The target is a response regulator receiver domain-containing protein from Pontibacter.

Target sequence: MNKLTNILLVDDDPIANYVNKTLLEKIDGVEQVTTAPNGKVALQLLEQQTSPNNTPDLILLDINMPVMNGIEFMQAYKELAIEGKETIKVIILTTSNHPRDLACFTDLPIAGFLNKPLTSGKISGLLDEHFPA

Starting nanobody, numbered sequentially along the chain: QVKLQESGGGLVQPGESLTLSCAVSVRGAFVLVMGWYRQAPGKQREMVASIEKYEEPDYLDSVKGRFTVSRDNTKNTVKLQMNSLKPEDTAIYYCNAQILPNRRYDEYWGQGTQVTVSS

A model of the two together, with the target as the first chain:
Amino acid sequence: MNKLTNILLVDDDPIANYVNKTLLEKIDGVEQVTTAPNGKVALQLLEQQTSPNNTPDLILLDINMPVMNGIEFMQAYKELAIEGKETIKVIILTTSNHPRDLACFTDLPIAGFLNKPLTSGKISGLLDEHFPA
Amino acid sequence: QVKLQESGGGLVQPGESLTLSCAVSVRGAFVLVMGWYRQAPGKQREMVASIEKYEEPDYLDSVKGRFTVSRDNTKNTVKLQMNSLKPEDTAIYYCNAQILPNRRYDEYWGQGTQVTVSS
Repeated sequence: MNKLTNILLVDDDPIANYVNKTLLEKIDGVEQVTTAPNGKVALQLLEQQTSPNNTPDLILLDINMPVMNGIEFMQAYKELAIEGKETIKVIILTTSNHPRDLACFTDLPIAGFLNKPLTSGKISGLLDEHFPA
Repeated sequence: QVKLQESGGGLVQPGESLTLSCAVSVRGAFVLVMGWYRQAPGKQREMVASIEKYEEPDYLDSVKGRFTVSRDNTKNTVKLQMNSLKPEDTAIYYCNAQILPNRRYDEYWGQGTQVTVSS
């Protein structure tokens, strides 16, 4: 059963994190929305998981971040050995529908792309596709 | 390899309805935009309806309110519900998909399906 319980939101914009966390917390069944300001903190949070029950079901990943951007995160994430990794859905948050900007992700273990801003309608579409009832 | 398979065309009377369907067969690639174009004899191909994943559809002005596009992101299927058909809607309708395979943006087309609205 692909239930959405835990979300990791990776974005360097604290206003975006606050707004998006508030929106995501309204999803039925979601128990925790954790934020990370960059890819390095996101990797540290994933490496600290001691149980697959604490592993996020969904990672929402911004591309442009300081310290470790979304591309660098996905490259490191690809090699990361954690229990439950294969069930995690990674969705890239993008400001553009330009294929050249997205092409760098085709060899990386992502589930898809979603244009910012995050809205209730886009969340519903993502849930229908990746977390069907 | 990418395959687009259209269905649902045919001959109808004015005011009647048709549903076009297109299934996009793709492996290991992301289907970003799906849509429908049409081409009447002697005219340029024109966009009829376009739908990006999770976004609101775009329509040609002359079909707004009569045509509805939808997509099933799990099956990569796009449908065009065509209501209140007029003789000027007569054309070959082509399925279109914009797909991101192998780090390159590519646009793919179906073979086309004829829609004829008798006058």

All structures and binding outcomes here are computed predictions, and none comes from an experiment.

Problem: What does F30I/E55H do to the starting design? The binder's F30, in CDR1, rests on target I110, G112 and F113. Its E55, in CDR2, hydrogen-bonds to target N115 and forms a salt bridge with K122.

Solution: Predicted affinity is far lower, and no reliable pose emerges. Losing the aromatic ring, the negative charge or both could explain it. The starting design remains the current lead.

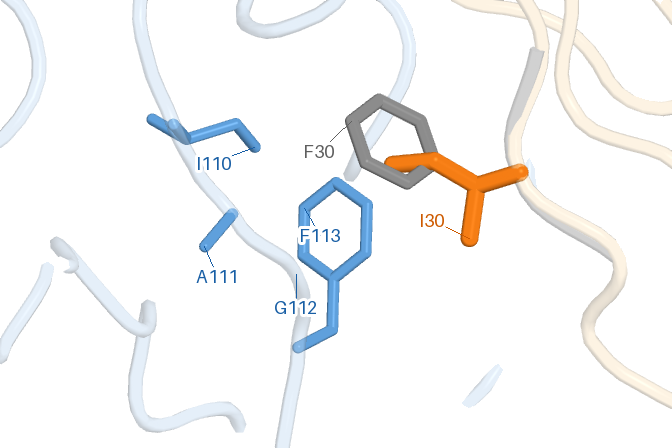
F30I overlaid on the earlier pose, with the old side chain gray, the new one orange, and target I110, G112 and F113 blue. Here and below, any dashes link polar atoms that lie close in one sampled model; the text counts only contacts that most of the models share.

Problem: How does Y54D/R104S/Y105K fare? In CDR2, Y54 lies against target L114, K122, G125 and L126 and hydrogen-bonds to E129. In CDR3, R104 grazes target A103, and Y105 sits on target P99.

Solution: The variant ranks far worse and cannot be placed with confidence. A charged aspartate probably suits the leucine-lined patch poorly, though the other edits may contribute.

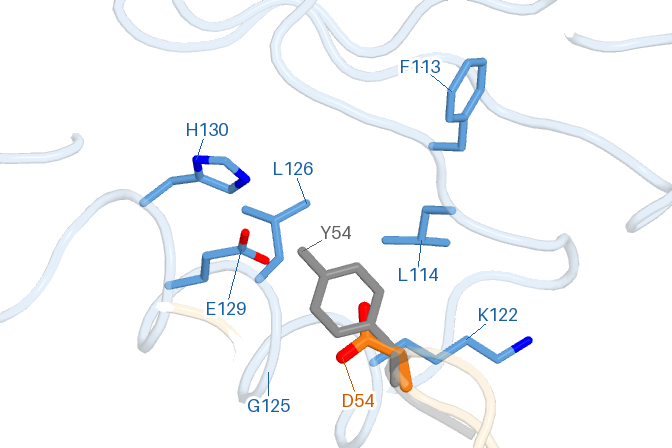
Y54D overlaid on the earlier pose, near target L114, K122, L126 and E129.

Problem: What about L32M alone? This CDR1 leucine only brushes target L102 and F113.

Solution: The edit is predicted to improve binding and joins the current lead. M32 settles against target F113, perhaps because its longer, more flexible side chain reaches the ring more easily.

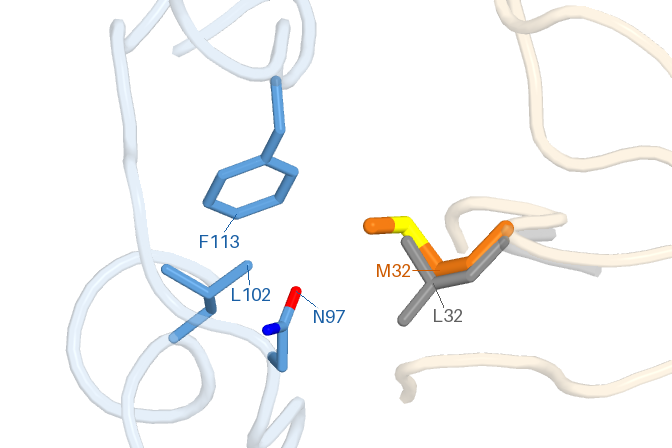
L32M beside target N97, L102 and F113.

Problem: Does shortening an acid with E55D matter? The binder's E55 pairs with target N115 and K122.

Solution: The predicted effect is negative, so E55 stays. D55 makes the same hydrogen bond and salt bridge, which leaves the drop unexplained by contacts.

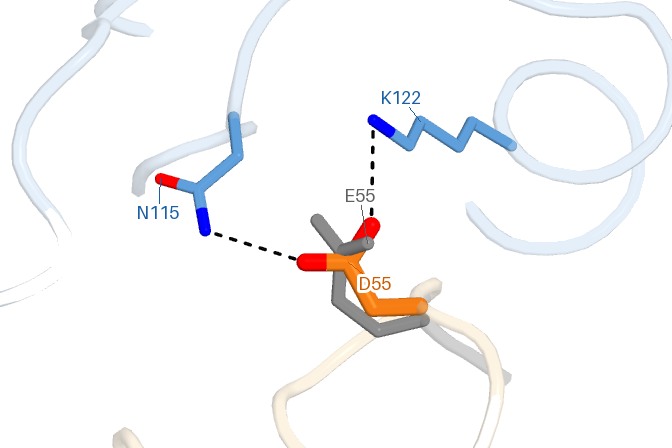
E55D with target N115 and K122.

Problem: What happens with F30Y/Y54F/L100T? F30 now covers target T106 and I110 through F113, while Y54 occupies its patch beside target E129. In CDR3, L100 meets target L102, A103, T106 and F113.

Solution: Together they are predicted to impair binding severely, and the pose is uncertain. Phenylalanine lacks the hydroxyl for bonding to E129, and the other edits bring polar groups to largely nonpolar surfaces. Any of these could be costly.

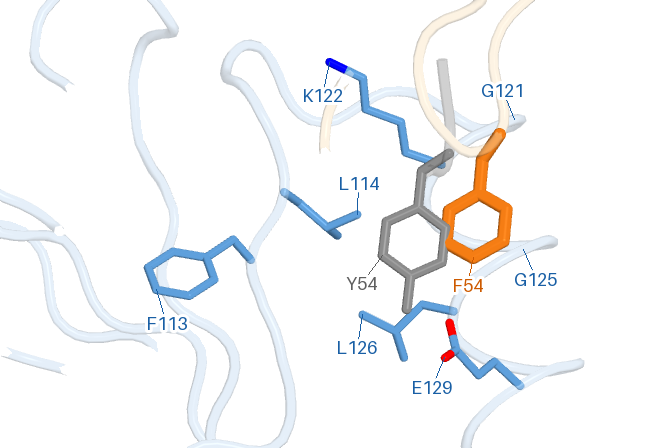
Y54F among target L114, K122, L126 and E129.

Problem: How does F30Y/M32L/R103G compare? F30 and M32 share target F113. In CDR3, R103 forms a salt bridge with target D107, and its backbone hydrogen-bonds to target T106.

Solution: It ranks far worse than the current lead. Y30 hydrogen-bonds to the backbone of target F113 but leaves I110, L32 shifts to target L102, and G103 keeps the backbone bond without the salt bridge. Binder E52 gains target N97, while L100 loses target A103 and F113. The new polar contacts apparently cannot repay the lost packing and charge pairing.

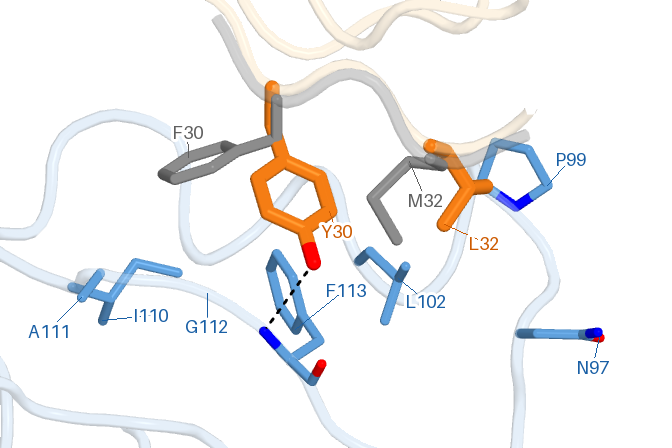
F30Y/M32L near target L102, I110, G112 and F113.

Problem: What comes of Y54L/L100I/Y105F? Y54 bonds to target E129 and lies on L114 and L126, L100 sits between target L102 and F113, and Y105 currently has no stable partner.

Solution: Predicted affinity falls sharply, with no dependable pose. Losing the ring and hydroxyl of Y54 is a plausible cause, but this variant does not isolate it.

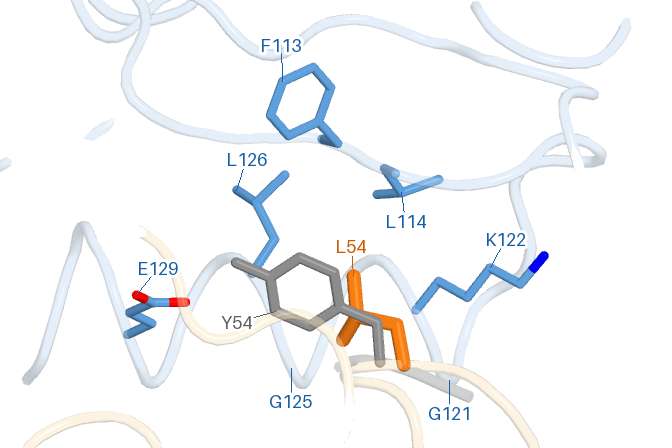
Y54L overlaid on the earlier pose, near target L114, K122, L126 and E129.

Problem: What does the pair E55D/L100I do? E55 engages target N115 and K122, and L100 touches target L102, A103, T106 and F113.

Solution: The predicted effect is strongly negative, and the pose is unresolved. E55D alone costs less, so isoleucine seems to add a penalty in this setting, possibly because it branches closer to the backbone.

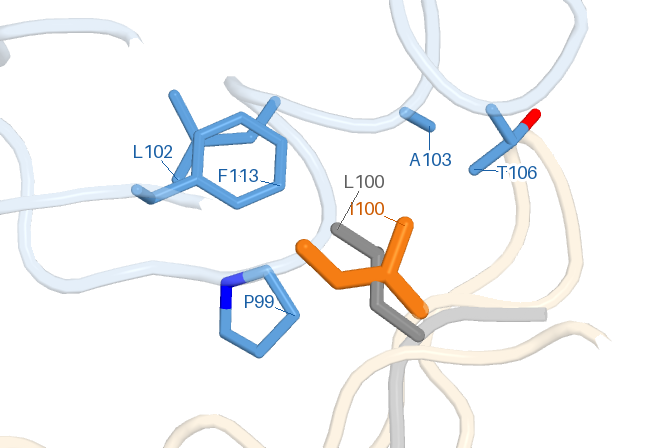
L100I among target P99, L102, A103, T106 and F113.

Problem: And the pair E55D/P101A? Again E55 starts out bonded to target N115 and K122, while P101 in CDR3 just skims target T106.

Solution: This variant is predicted to boost binding and becomes the current lead. D55 and A101 keep their predecessors' contacts, but binder R103 now rests against target D107, and Y105 against target R100. Since E55D alone ranks worse, the gain points to P101A. Removing the rigid proline may let the loop settle more closely.

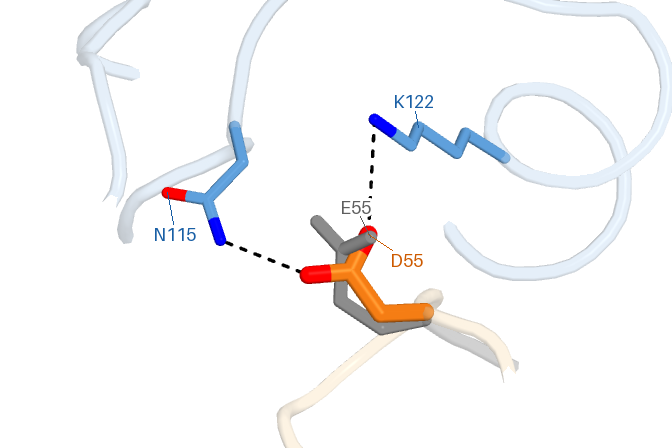
E55D next to target N115 and K122.

Problem: Where does M32L/D55E/A101R land? M32 leans on target F113, D55 bonds to target N115 and K122, and A101 hardly reaches target T106.

Solution: Predicted affinity is about the same, and the current lead stays. L32 only grazes target P99 and F113, E55 keeps both bonds, and R101 remains marginal. Target T106 gains contact with F30 and loses it with L100. This variant is simply the start plus P101R, which suggests that removing proline matters more than adding alanine.

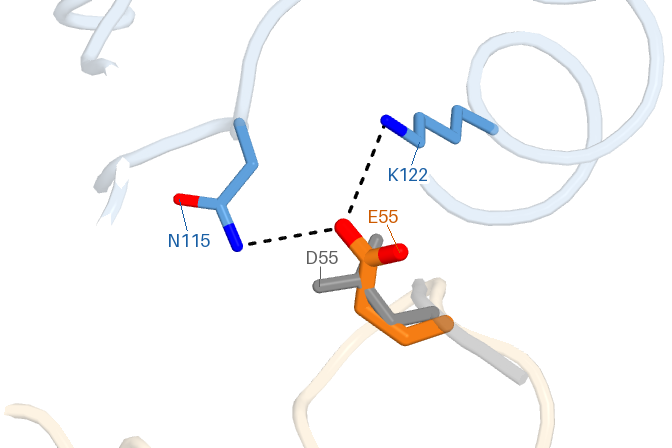
D55E with target N115 and K122.

Problem: What is the effect of Y105Q? The binder's Y105 now lies on target P99 and R100, with a backbone hydrogen bond to R100.

Solution: The edit is predicted to diminish binding. Q105 keeps P99 but loses R100, so the broad ring probably spans this spot better than a slim polar side chain.

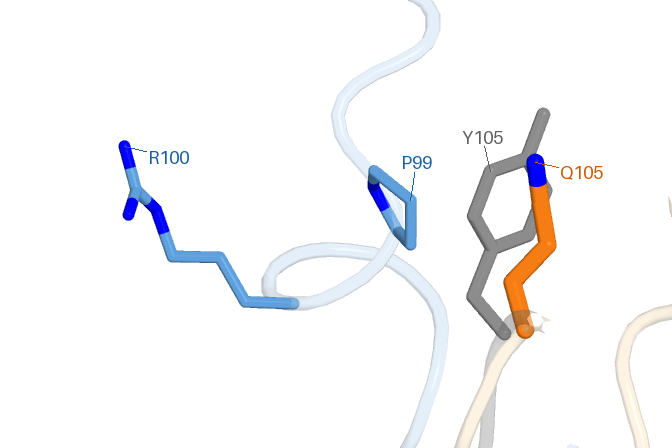
Y105Q beside target P99 and R100.

Problem: How does F30M/E52K/L100F turn out? F30 covers target I110, G112 and F113, E52 in CDR2 hydrogen-bonds to target N115, and L100 nestles among target L102, A103, T106 and F113.

Solution: It ranks far worse, without a trustworthy pose. The lost ring at 30, the reversed charge at 52 and the extra bulk at 100 are all possible causes.

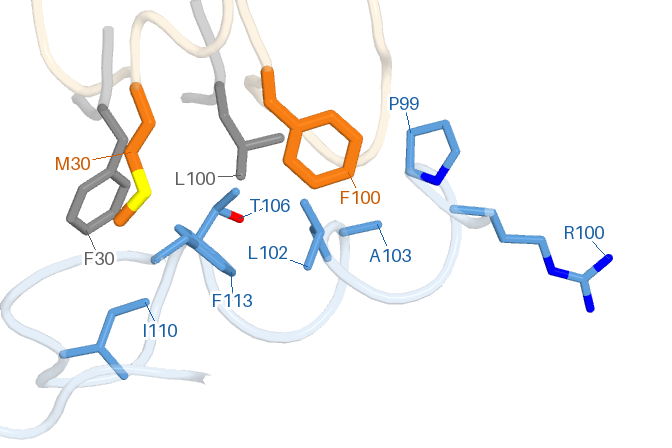
F30M/L100F near target L102, T106, I110 and F113.

Problem: What follows from E52L/L100I? E52 holds its bond to target N115, and L100 its place between target L102, A103, T106 and F113.

Solution: Predicted affinity is much lower, and the binder's placement is unclear. A leucine side chain cannot hydrogen-bond to N115, which may matter, but its effect cannot be separated from that of L100I.

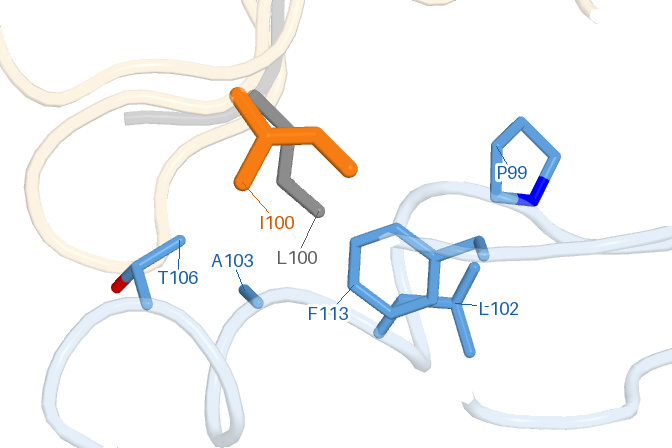
L100I overlaid on the earlier pose, with target L102, A103, T106 and F113.

Problem: What about E52T/D55W/R103W? Both binder acids bond to target N115, D55 also pairs with target K122, and R103 engages target T106 and D107.

Solution: The combination is predicted to impair binding greatly and yields no convincing pose. Bulky, neutral tryptophans replace salt-bridging residues in separate loops, a likely burden alongside the shortened side chain at 52.

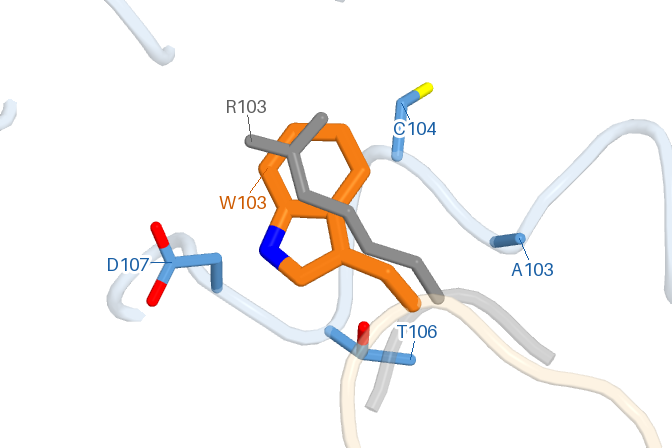
R103W beside target A103, C104, T106 and D107.

Problem: How does L100I/N102R/D106Y perform? In CDR3, L100 contacts target L102, A103, T106 and F113. The binder's N102 lightly touches target T106, and its D106 has no lasting contact.

Solution: The predicted effect is positive, and all three edits enter the current lead. I100 keeps the leucine's partners and adds target P99, the backbone of R102 bonds to target T106, and Y106 still has no steady partner. Elsewhere, F30 gains target T106, M32 gains target P99, and R103 bonds to the backbone of target C104. Earlier variants with L100I rank far worse, so the altered loop may accommodate isoleucine differently, though no single edit can take the credit.

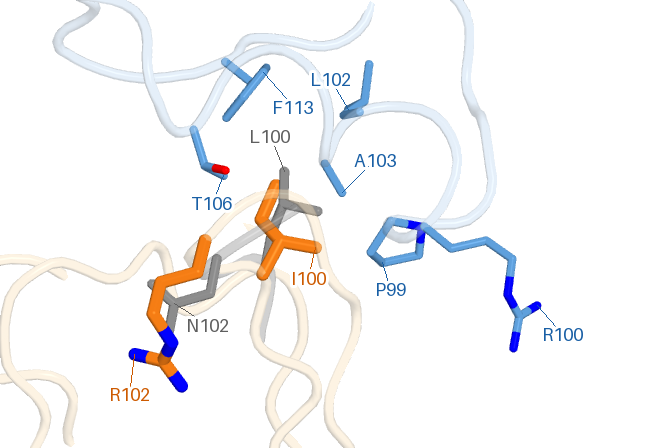
L100I/N102R near target P99, L102, A103, T106 and F113.

This last variant is the best overall. It carries L32M/E55D/L100I/P101A/N102R/D106Y and ranks far better than the start, with a confidently predicted interface.

Final sequence: QVKLQESGGGLVQPGESLTLSCAVSVRGAFVMVMGWYRQAPGKQREMVASIEKYDEPDYLDSVKGRFTVSRDNTKNTVKLQMNSLKPEDTAIYYCNAQIIARRRYYEYWGQGTQVTVSS

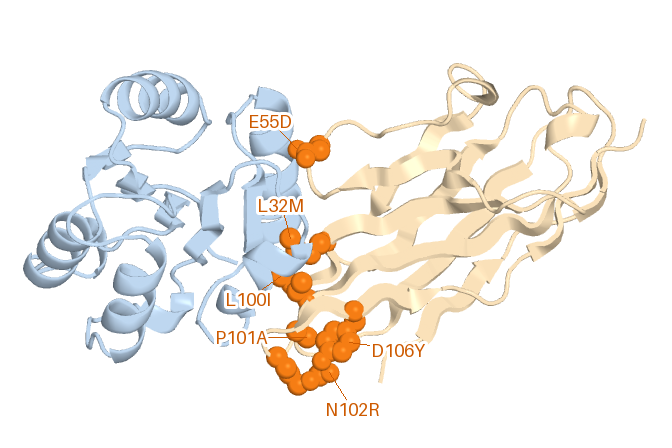
The final complex, with the target pale blue, the binder pale orange and side chains changed from the start as orange spheres.

The predictions favor a binder that covers the surface around target F113 and P99 with nonpolar side chains: phenylalanine at 30, methionine at 32, and leucine at 100, or isoleucine when the surrounding loop suits it. They also favor tyrosine at 54, lying on target L114 and L126 while bonding to E129, and at 105, spanning target P99 and R100.

Around these patches, the preferred designs keep matching polar partners. Binder E52 meets target N115, K53 pairs with target E129, an acid at 55 reaches target N115 and K122, and R103 pairs with target D107. Position 101 makes little contact, yet seems better without proline.

The predictions argue against glutamine at 105 and against combinations that replace F30 or Y54 or remove the charges at 52, 55 or 103. Those combinations all rank far worse, although the cost of each individual edit remains uncertain.